# Designing a minibinder for an actinomycete head decoration protein

A phenylalanine sits on a strand of the target, a head decoration protein from Actinomycetes, with two aspartates and a glutamate close by. It presents a binder with a hydrophobic ring amid negative charge. The binder here is a helical miniprotein of 94 residues. Every structure and outcome below is a computed prediction, and none has been tested in the laboratory.

Target sequence: MTLTLTPQAPMDPPSFTTDPDGFEVPAFNTQSPHAGKVQSGTQAGSDTPTRYVKVAGVDRPVLAAGLHIPVGAPIPVASEQRGQATEYVVSGLGQADDPALLNRRYMVVGVPAKSFATARRLDVIQL

Starting binder: SRRRRVLRKIIDDLLELLELKEKGESDKKLLKVLNQMMKYVAQIPEKKLRKKFKKYGNKLEKAIKEDDGSKEAKEKIRRFILKILIFAIFFYNQ

Co-folded model of the target and the binder:
Amino acid sequence: MTLTLTPQAPMDPPSFTTDPDGFEVPAFNTQSPHAGKVQSGTQAGSDTPTRYVKVAGVDRPVLAAGLHIPVGAPIPVASEQRGQATEYVVSGLGQADDPALLNRRYMVVGVPAKSFATARRLDVIQL
Amino acid sequence: SRRRRVLRKIIDDLLELLELKEKGESDKKLLKVLNQMMKYVAQIPEKKLRKKFKKYGNKLEKAIKEDDGSKEAKEKIRRFILKILIFAIFFYNQ
């Protein structure tokens, strides 16, 4: 895991802020950074199918990706509703990482229930 | 409720915009769906919410019209669609 991920935990109750583009977006509590690895949903990630997000009872395909975090890292909150799920910001790169990953933002939509390995795999969508 | 029904139609159009963008469809197709979405925005019963959606839709329209084909411009359009979608889903669930 060569990335640095900065978790953005959802607020309770939900709060909004205005971003630099003038949109009201959810506000978050920033948590301590930790290592991570991103796996694109369109790459050879054969174990991560295209995800569907329910909107008013209808499944819609979204750009899916996988994140790997250390097993000892705080367990994120998964939700299909932004502002209610943990988001990760790629805040640091390793030497060989694609520079385009910097500042990418991922919303957690699933935490698979498998309890093995040294890394936790997260189902995410790129924002 | 009427707000919920109107927001559902707006969300459906935003999801179509996202799908068209993912497929690399033309900006002309994006603008057609956005114009349809803006007709539903006009039907939002709450004036304050209607004004916010109108403002955000205009920002997305400007971003599409200013698309020069660059990676940065295409990411801006995708990012704006997602921001409006998230805002709409929040109020749909209120």
């Amino acid at each position: 895991m060569t990335l640095t991920l900065t978790p953005q935990a959802p607020m309770d109750p939900p709060s909004f802020t205005t971003d630099p583009d003038g949109f009201e977006v959810p506000a978050f509590n920033t948590q301590s950074p930790h290592a991570g690895k991103v796996q694109s949903g369109t790459q050879a990630g054969s174990d991560t199918p295209t995800r569907y997000v329910k909107v008013a009872g209808v499944d819609r395909p979204v750009l899916a990706a996988g994140l790997h975090i250390p097993v000892g890292a705080p367990i994120p909150v998964a939700s299909e509703q932004r502002g209610q799920a943990t988001e990760y910001v790629v805040s640091g790169l390793g030497q060989a990482d694609d520079p385009a990953l910097l500042n990418r933002r991922y919303m957690v939509v699933g935490v698979p229930a498998k309890s093995f390995a040294t890394a936790r795999r997260l189902d995410v969508i790129q924002l | 409720s009427r707000r919920r029904r109107v927001l559902r139609k707006i969300i459906d159009d935003l999801l179509e915009l996202l799908e068209l963008k993912e497929k690399g469809e033309s900006d002309k197709k994006l603008l057609k769906v956005l114009n349809q979405m803006m007709k539903y925005v006009a039907q939002i019963p709450e004036k304050k919410l209607r004004k916010k959606f109108k403002k955000y839709g205009n920002k997305l329209e400007k971003a599409i019209k200013e698309d020069d084909g660059s990676k940065e411009a295409k990411e801006k359009i995708r990012r704006f669609i997602l921001k409006i979608l998230i805002f709409a889903i929040f109020f749909y669930n209120q």

The phenylalanine is target Phe23, and its acidic neighbours are Asp19, Asp21 and Glu24. The starting binder meets them with Lys52, Tyr56 and Lys59 of helix 3 and with Arg79, Phe80, Lys83, Ile84 and Phe87 of helix 4. Each design is made from, and compared with, the template, meaning the best design so far. Mutations always refer to the binder.

Design 1. Lys48→Asn has a neutral predicted effect. Neither the lysine nor the shorter, uncharged asparagine keeps a steady contact with the target from this position on helix 3. Binder Leu15 gains a contact with target Val58 elsewhere, without any clear benefit, and the starting binder remains the template.

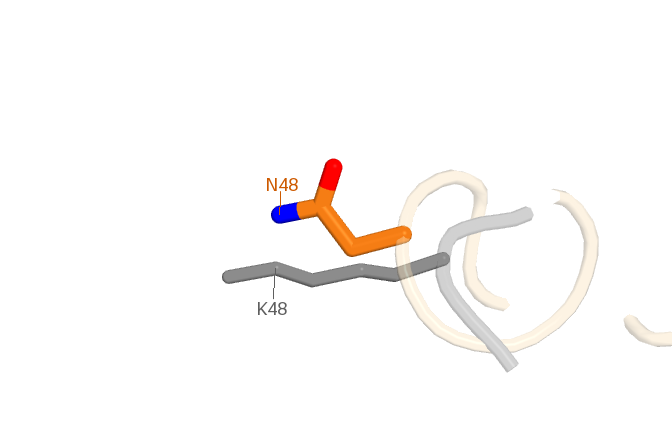
Lys48→Asn is shown with the old side chain in gray and the new in orange; target residues, blue in the close-ups, are too distant to appear here. Only one of the repeated predictions is pictured each time, with dashes for its possible hydrogen bonds; the discussion ignores those that don't recur across predictions.

Design 2. For Tyr56→Leu + Phe80→Tyr, the predicted effect is strongly negative. In the template, Tyr56 lies against target Phe23 and hydrogen-bonds to the backbone of target Glu24, while Phe80 meets target Asp21 and Phe23. The mutant cannot be placed reliably on the target. Leucine has neither the ring nor the hydroxyl of tyrosine, a plausible cause, but this design cannot separate the two mutations.

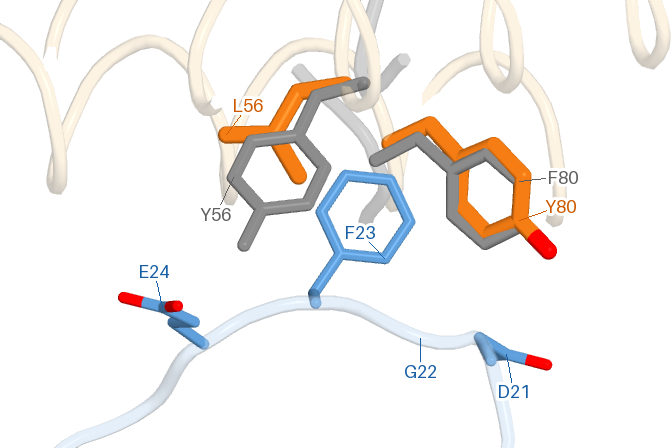
Tyr56→Leu + Phe80→Tyr, with target Asp21, Gly22, Phe23 and Glu24.

Design 3. Lys52→Leu + Lys83→Phe has a large negative predicted effect. Lys52 forms a salt bridge with target Glu24, and Lys83 pairs with target Asp19 and Asp21 while resting against Phe23. Lysine suits such a surface because its hydrocarbon stem can lie along a ring while its charged tip reaches a carboxylate. With two hydrophobic replacements, no dependable binding mode emerges, probably because the acids lose these partners.

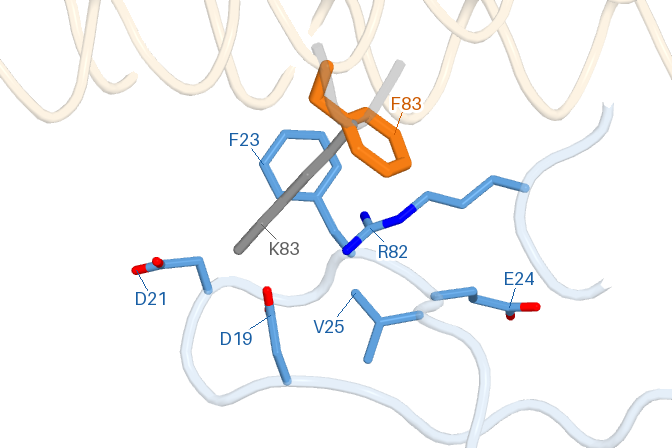
Lys83→Phe, with target residues including Asp19, Asp21, Phe23 and Glu24.

Design 4. The predicted effect of Arg78→Tyr is negligible. The arginine on helix 4 only grazes target Leu63 and Gln126, and the tyrosine finds no lasting partner, so there seems to be little to lose here. Binder Ile89 picks up a contact with target Val55, but the template stays as it is.

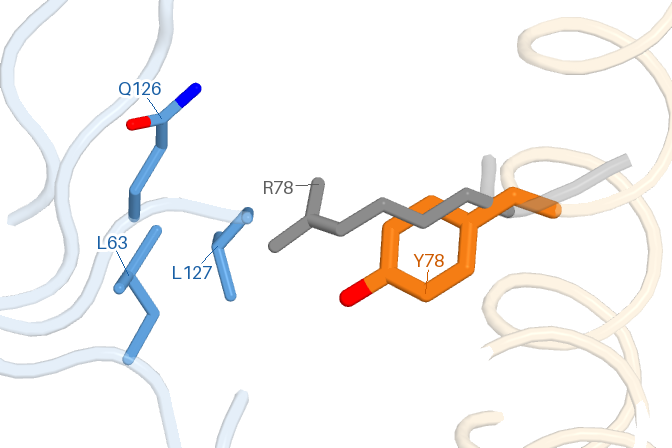
Arg78→Tyr, with target Leu63, Gln126 and Leu127.

Design 5. Tyr56→Lys + Arg78→Thr + Ile86→Tyr comes out neutral in the prediction. The binder shifts, and Lys56 still lies against target Phe23, exchanging the backbone hydrogen bond to target Glu24 for a salt bridge with its side chain. Thr78 has no steady contact, while Tyr86 keeps the contact with target Arg82 and adds Leu127. Lysine may be a workable substitute at position 56, although gains and losses among the three mutations could also cancel.

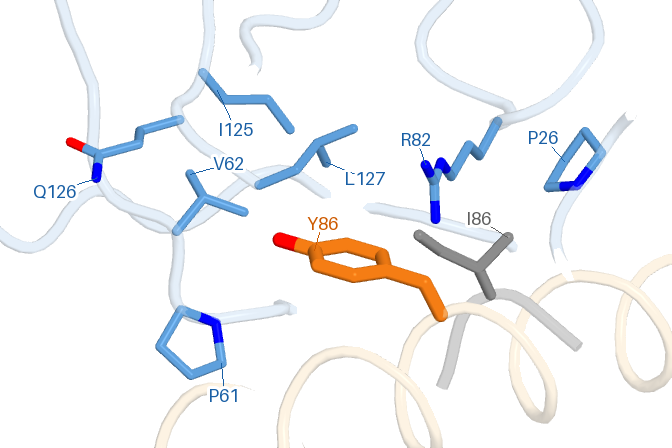
Ile86→Tyr, with target residues including Pro26, Arg82 and Leu127.

Design 6. With Asp12→Asn + Ile89→Arg + Phe90→Tyr, the prediction is essentially unchanged. Position 12 on helix 1 has no regular partner before or after, and Arg89 only brushes target Ala56 and Gln81. Tyr90 covers target Pro14 and Phe16 as the phenylalanine does, suggesting that either ring serves. The binder shifts and brings its Leu85 against target Ala56, but none of these mutations is kept.

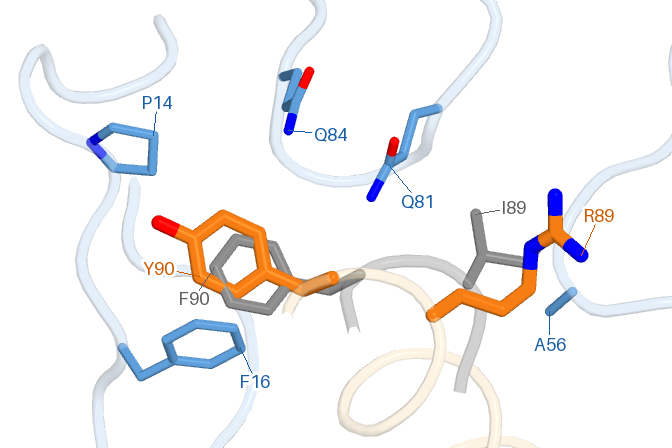
Ile89→Arg + Phe90→Tyr, with target Pro14, Phe16, Ala56, Gln81 and Gln84.

Design 7. Arg78→Asn makes no appreciable predicted difference. The faint contacts with target Leu63 and Gln126 disappear, and the binder moves so that its Ile11 meets target Ala56 and its Ile89 meets target Val55. As with tyrosine and threonine, replacing this arginine appears to cost the template little.

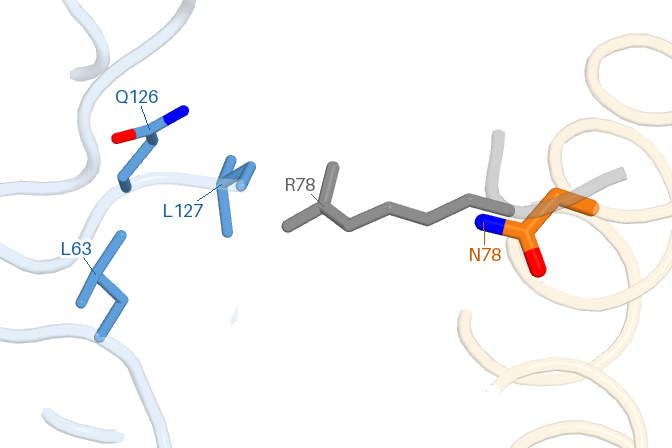
Arg78→Asn, with target Leu63, Gln126 and Leu127.

Design 8. For Leu82→Ala + Ile89→Asn, the predicted effect is positive. On helix 4, alanine gives up the leucine's marginal contact with target Leu127, and Asn89 settles against target Ala56, where the isoleucine has no steady contact. The binder repositions, bringing its Leu15 onto target Gly57. Less bulk at position 82 may let the helix sit more comfortably, though neither mutation is tested alone. Both are carried forward in the new template.

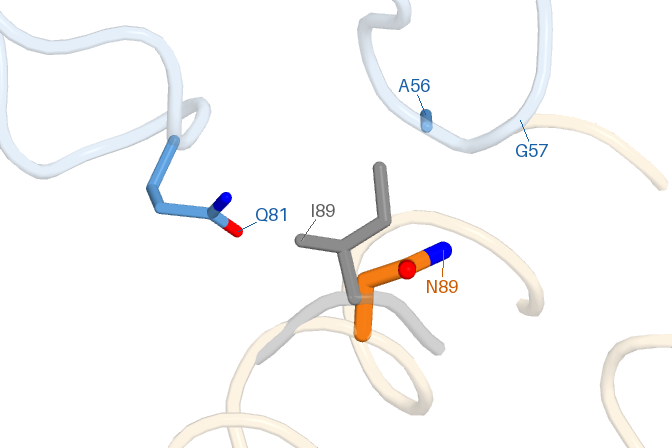
Ile89→Asn, with target Ala56, Gly57 and Gln81.

Design 9. Phe80→Leu has a strongly negative predicted effect. The template's ring lies against target Asp21 and Phe23, and with leucine in its place the complex has no well-defined arrangement. Because this is a single mutation, the loss belongs to position 80. Leucine is also hydrophobic, so the likely requirement is the broad, flat face of an aromatic ring beside target Phe23.

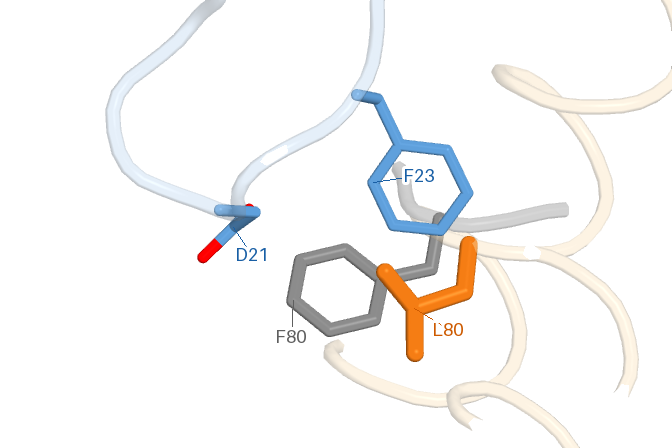
Phe80→Leu, with target Asp21 and Phe23.

Design 10. The predicted effect of Phe80→Ile + Phe87→Lys is negative and large. Two rings leave helix 4, one from target Asp21 and Phe23 and the other from target Phe16 and Glu24, and the binder's placement becomes uncertain. Lys87 could in principle pair with target Glu24, but there is no reliable structure to show it. Given design 9, losing the ring at position 80 may be explanation enough.

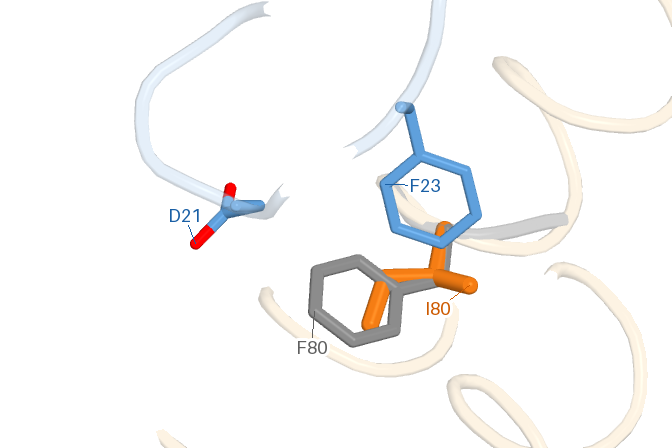
Phe80→Ile, with the variant laid onto the template's pose beside target Asp21 and Phe23.

Design 11. Ile86→Val has a positive predicted effect. Isoleucine at this helix 4 position touches target Pro26 and Arg82, and valine keeps both contacts while adding target Ala56. Valine is similarly branched and hydrophobic but one carbon smaller, which may allow a closer fit among these residues. Val86 joins Ala82 and Asn89 in the template.

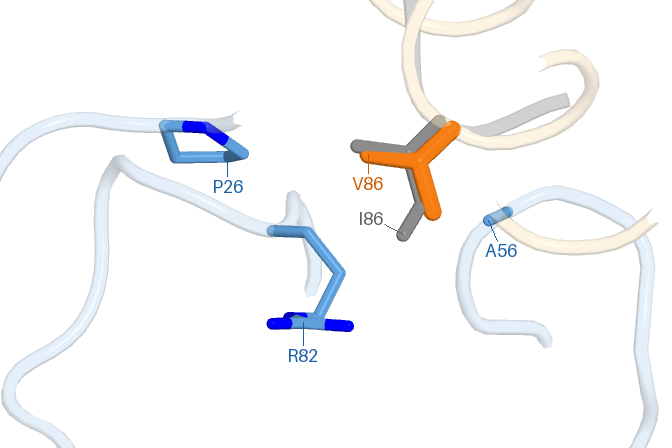
Ile86→Val, with target Pro26, Ala56 and Arg82.

Design 12. With Leu18→Ser + Tyr56→Met + Phe87→Trp, the predicted effect is sharply negative. In the template, Leu18 skims target Val58, Tyr56 contacts target Phe23 and Glu24, and Phe87 rests on target Phe16 and Glu24. The mutant finds no convincing position. Methionine cannot reproduce the tyrosine's hydrogen bond to the target backbone, and tryptophan may be too bulky, but their shares of the loss are unknown.

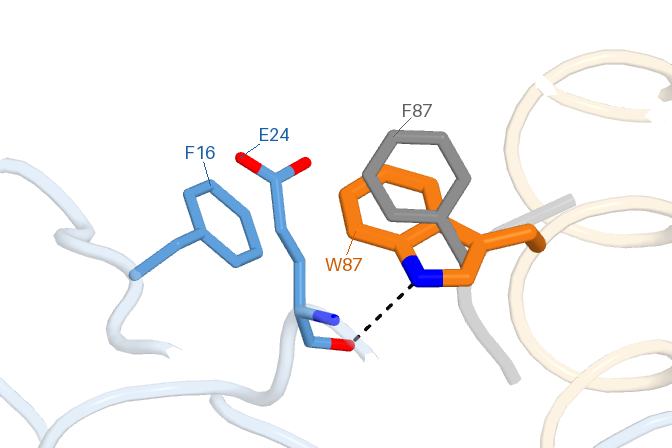
Phe87→Trp, with target Phe16 and Glu24.

Design 13. Lys52→Tyr + Lys59→Asp + Phe87→Tyr gives a large negative effect in the prediction. The mutations remove the salt bridge from Lys52 to target Glu24 and add a hydroxyl to the ring beside target Phe16 and Glu24. They also replace Lys59, which hydrogen-bonds to the backbone of target Asp21 and lies along Gly22 and Phe23. No trustworthy complex results. A reasonable inference is that losing two positive charges and adding a negative one suits this acidic strand poorly.

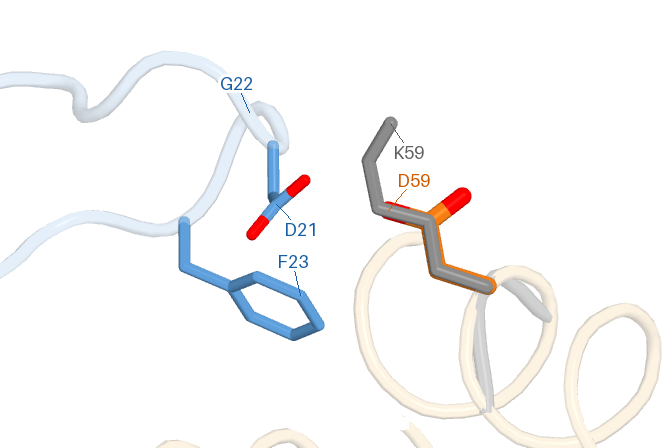
Lys59→Asp, with the variant laid onto the template's pose beside target Asp21, Gly22 and Phe23.

Design 14. For Tyr56→His, the predicted effect is negative. Histidine preserves the contacts with target Phe23 and Glu24, including the backbone hydrogen bond, so its own contacts do not explain the result. The visible loss is one turn along helix 3, where Lys59 no longer hydrogen-bonds to the backbone of target Asp21. The smaller ring may subtly alter how the helix meets the strand.

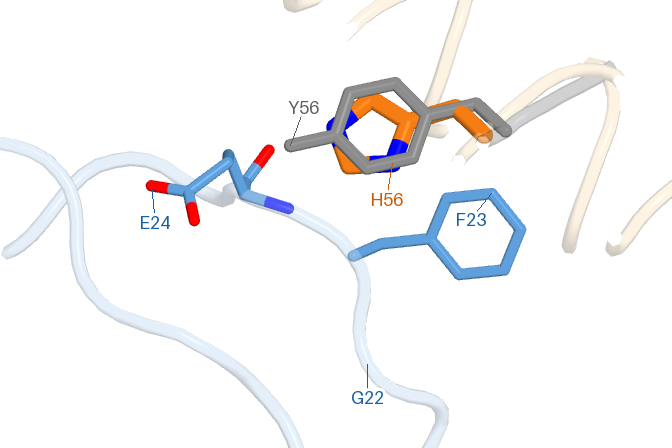
Tyr56→His, with target Gly22, Phe23 and Glu24.

Design 15. The predicted effect of Lys21→Val + Phe53→Leu + Asn89→Ile is positive. Binder positions 21 and 53 make no steady target contact before or after. Position 89 gives up target Ala56, including a backbone hydrogen bond, for hydrophobic contacts with target Val55 and Met107. The binder shifts and engages helix 1: its Arg8 hydrogen-bonds to the backbone of target Ala56, its Asp12 forms a salt bridge with target Arg60, and its Leu15 leans on that arginine. In exchange, Val86 leaves target Arg82 and Phe87 leaves target Phe16. Ile89 is the starting residue, originally without a steady partner, so its new role probably depends on the surrounding mutations. All three changes enter the template, and none can be credited alone.

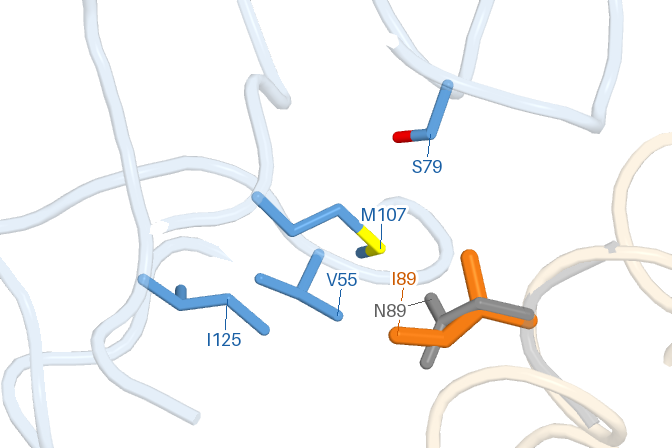
Asn89→Ile, with the old binder laid onto the new pose beside target Val55, Ser79, Met107 and Ile125.

Design 16. Phe80→Tyr has a neutral predicted effect. Tyrosine keeps the ring against target Asp21 and Phe23 and adds a hydrogen bond to that aspartate. The bond brings no clear gain, perhaps because both groups must give up water to form it, and the template retains Phe80. The contrast with leucine supports the need for a ring here. It also points to Tyr56→Leu as the likelier problem in design 2, although the template has since changed.

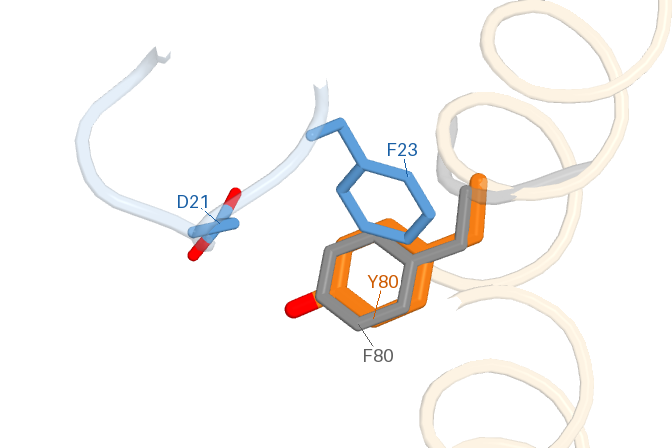
Phe80→Tyr, with target Asp21 and Phe23.

Design 17. Leu18→Ala + Phe87→Glu is predicted to have a negative effect. Alanine loses the contact that Leu18 of helix 1 now makes with target Leu63, and Glu87 puts a negative charge beside target Glu24 in place of a ring. Binder Arg8 loses its hydrogen bond to target Ala56 and approaches the like-charged target Arg60. Binder Tyr56 loses a hydrogen bond to the side chain of target Glu24, and Lys83 no longer lies snugly against target Asp19. New contacts from Arg78 to target Gln126 and from Val86 to target Arg82 do not appear to compensate. Repulsion and lost hydrophobic contact may both contribute, and neither mutation is kept.

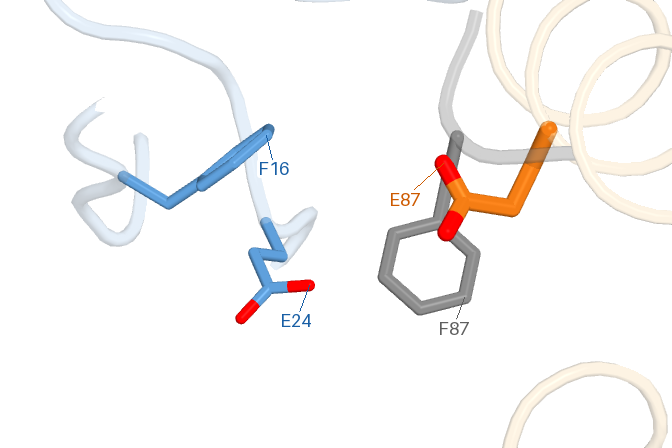
Phe87→Glu, with target Phe16 and Glu24.

The best design overall is design 15, which is predicted to be far better than the start and has a confidently modelled interface. Its net mutations are Lys21→Val + Phe53→Leu + Leu82→Ala + Ile86→Val.

Final binder: SRRRRVLRKIIDDLLELLELVEKGESDKKLLKVLNQMMKYVAQIPEKKLRKKLKKYGNKLEKAIKEDDGSKEAKEKIRRFIAKILVFAIFFYNQ

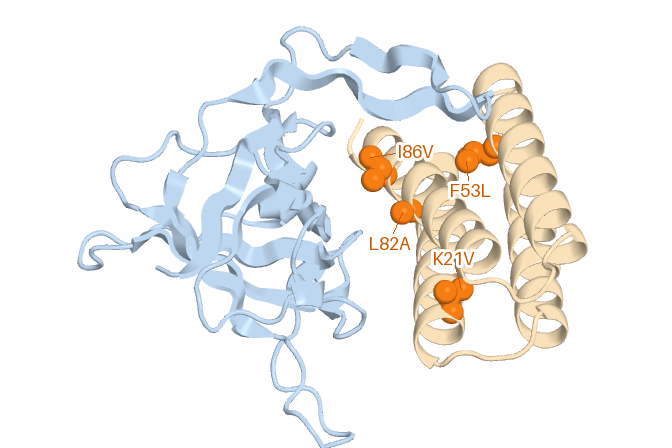
The whole final complex, with the target in pale blue, the binder in pale orange and the side chains that differ from the start as orange spheres.

The predictions favor a binder that surrounds target Phe23 and supplies positive charge to the acids beside it. Binder position 80 calls for an aromatic ring, either phenylalanine or tyrosine. Tyrosine at position 56 both touches target Phe23 and hydrogen-bonds to Glu24; histidine does less well, and lysine is tolerated in the one combination tried. Binder Lys52, Arg79 and Lys83 provide salt bridges, and Lys59 reaches the strand's backbone, although these lysines are only changed in combination and Arg79 is never changed.

Around this core, the favored design has compact side chains on helix 4, with Ala82 against target Leu127 and Val86 against target Pro26, Met107 and Leu127. Its Ile89 meets target Val55 and Met107, and a ring at position 90 covers target Pro14 and Phe16. Helix 1 extends the interface to target Ala56, Arg60, Val62 and Leu63. The predictions argue against aliphatic residues at position 80, against stripping the interface lysines and against placing acids beside the acidic strand. They also suggest keeping Phe87, since every design that replaces it fares worse, though always in company with other mutations.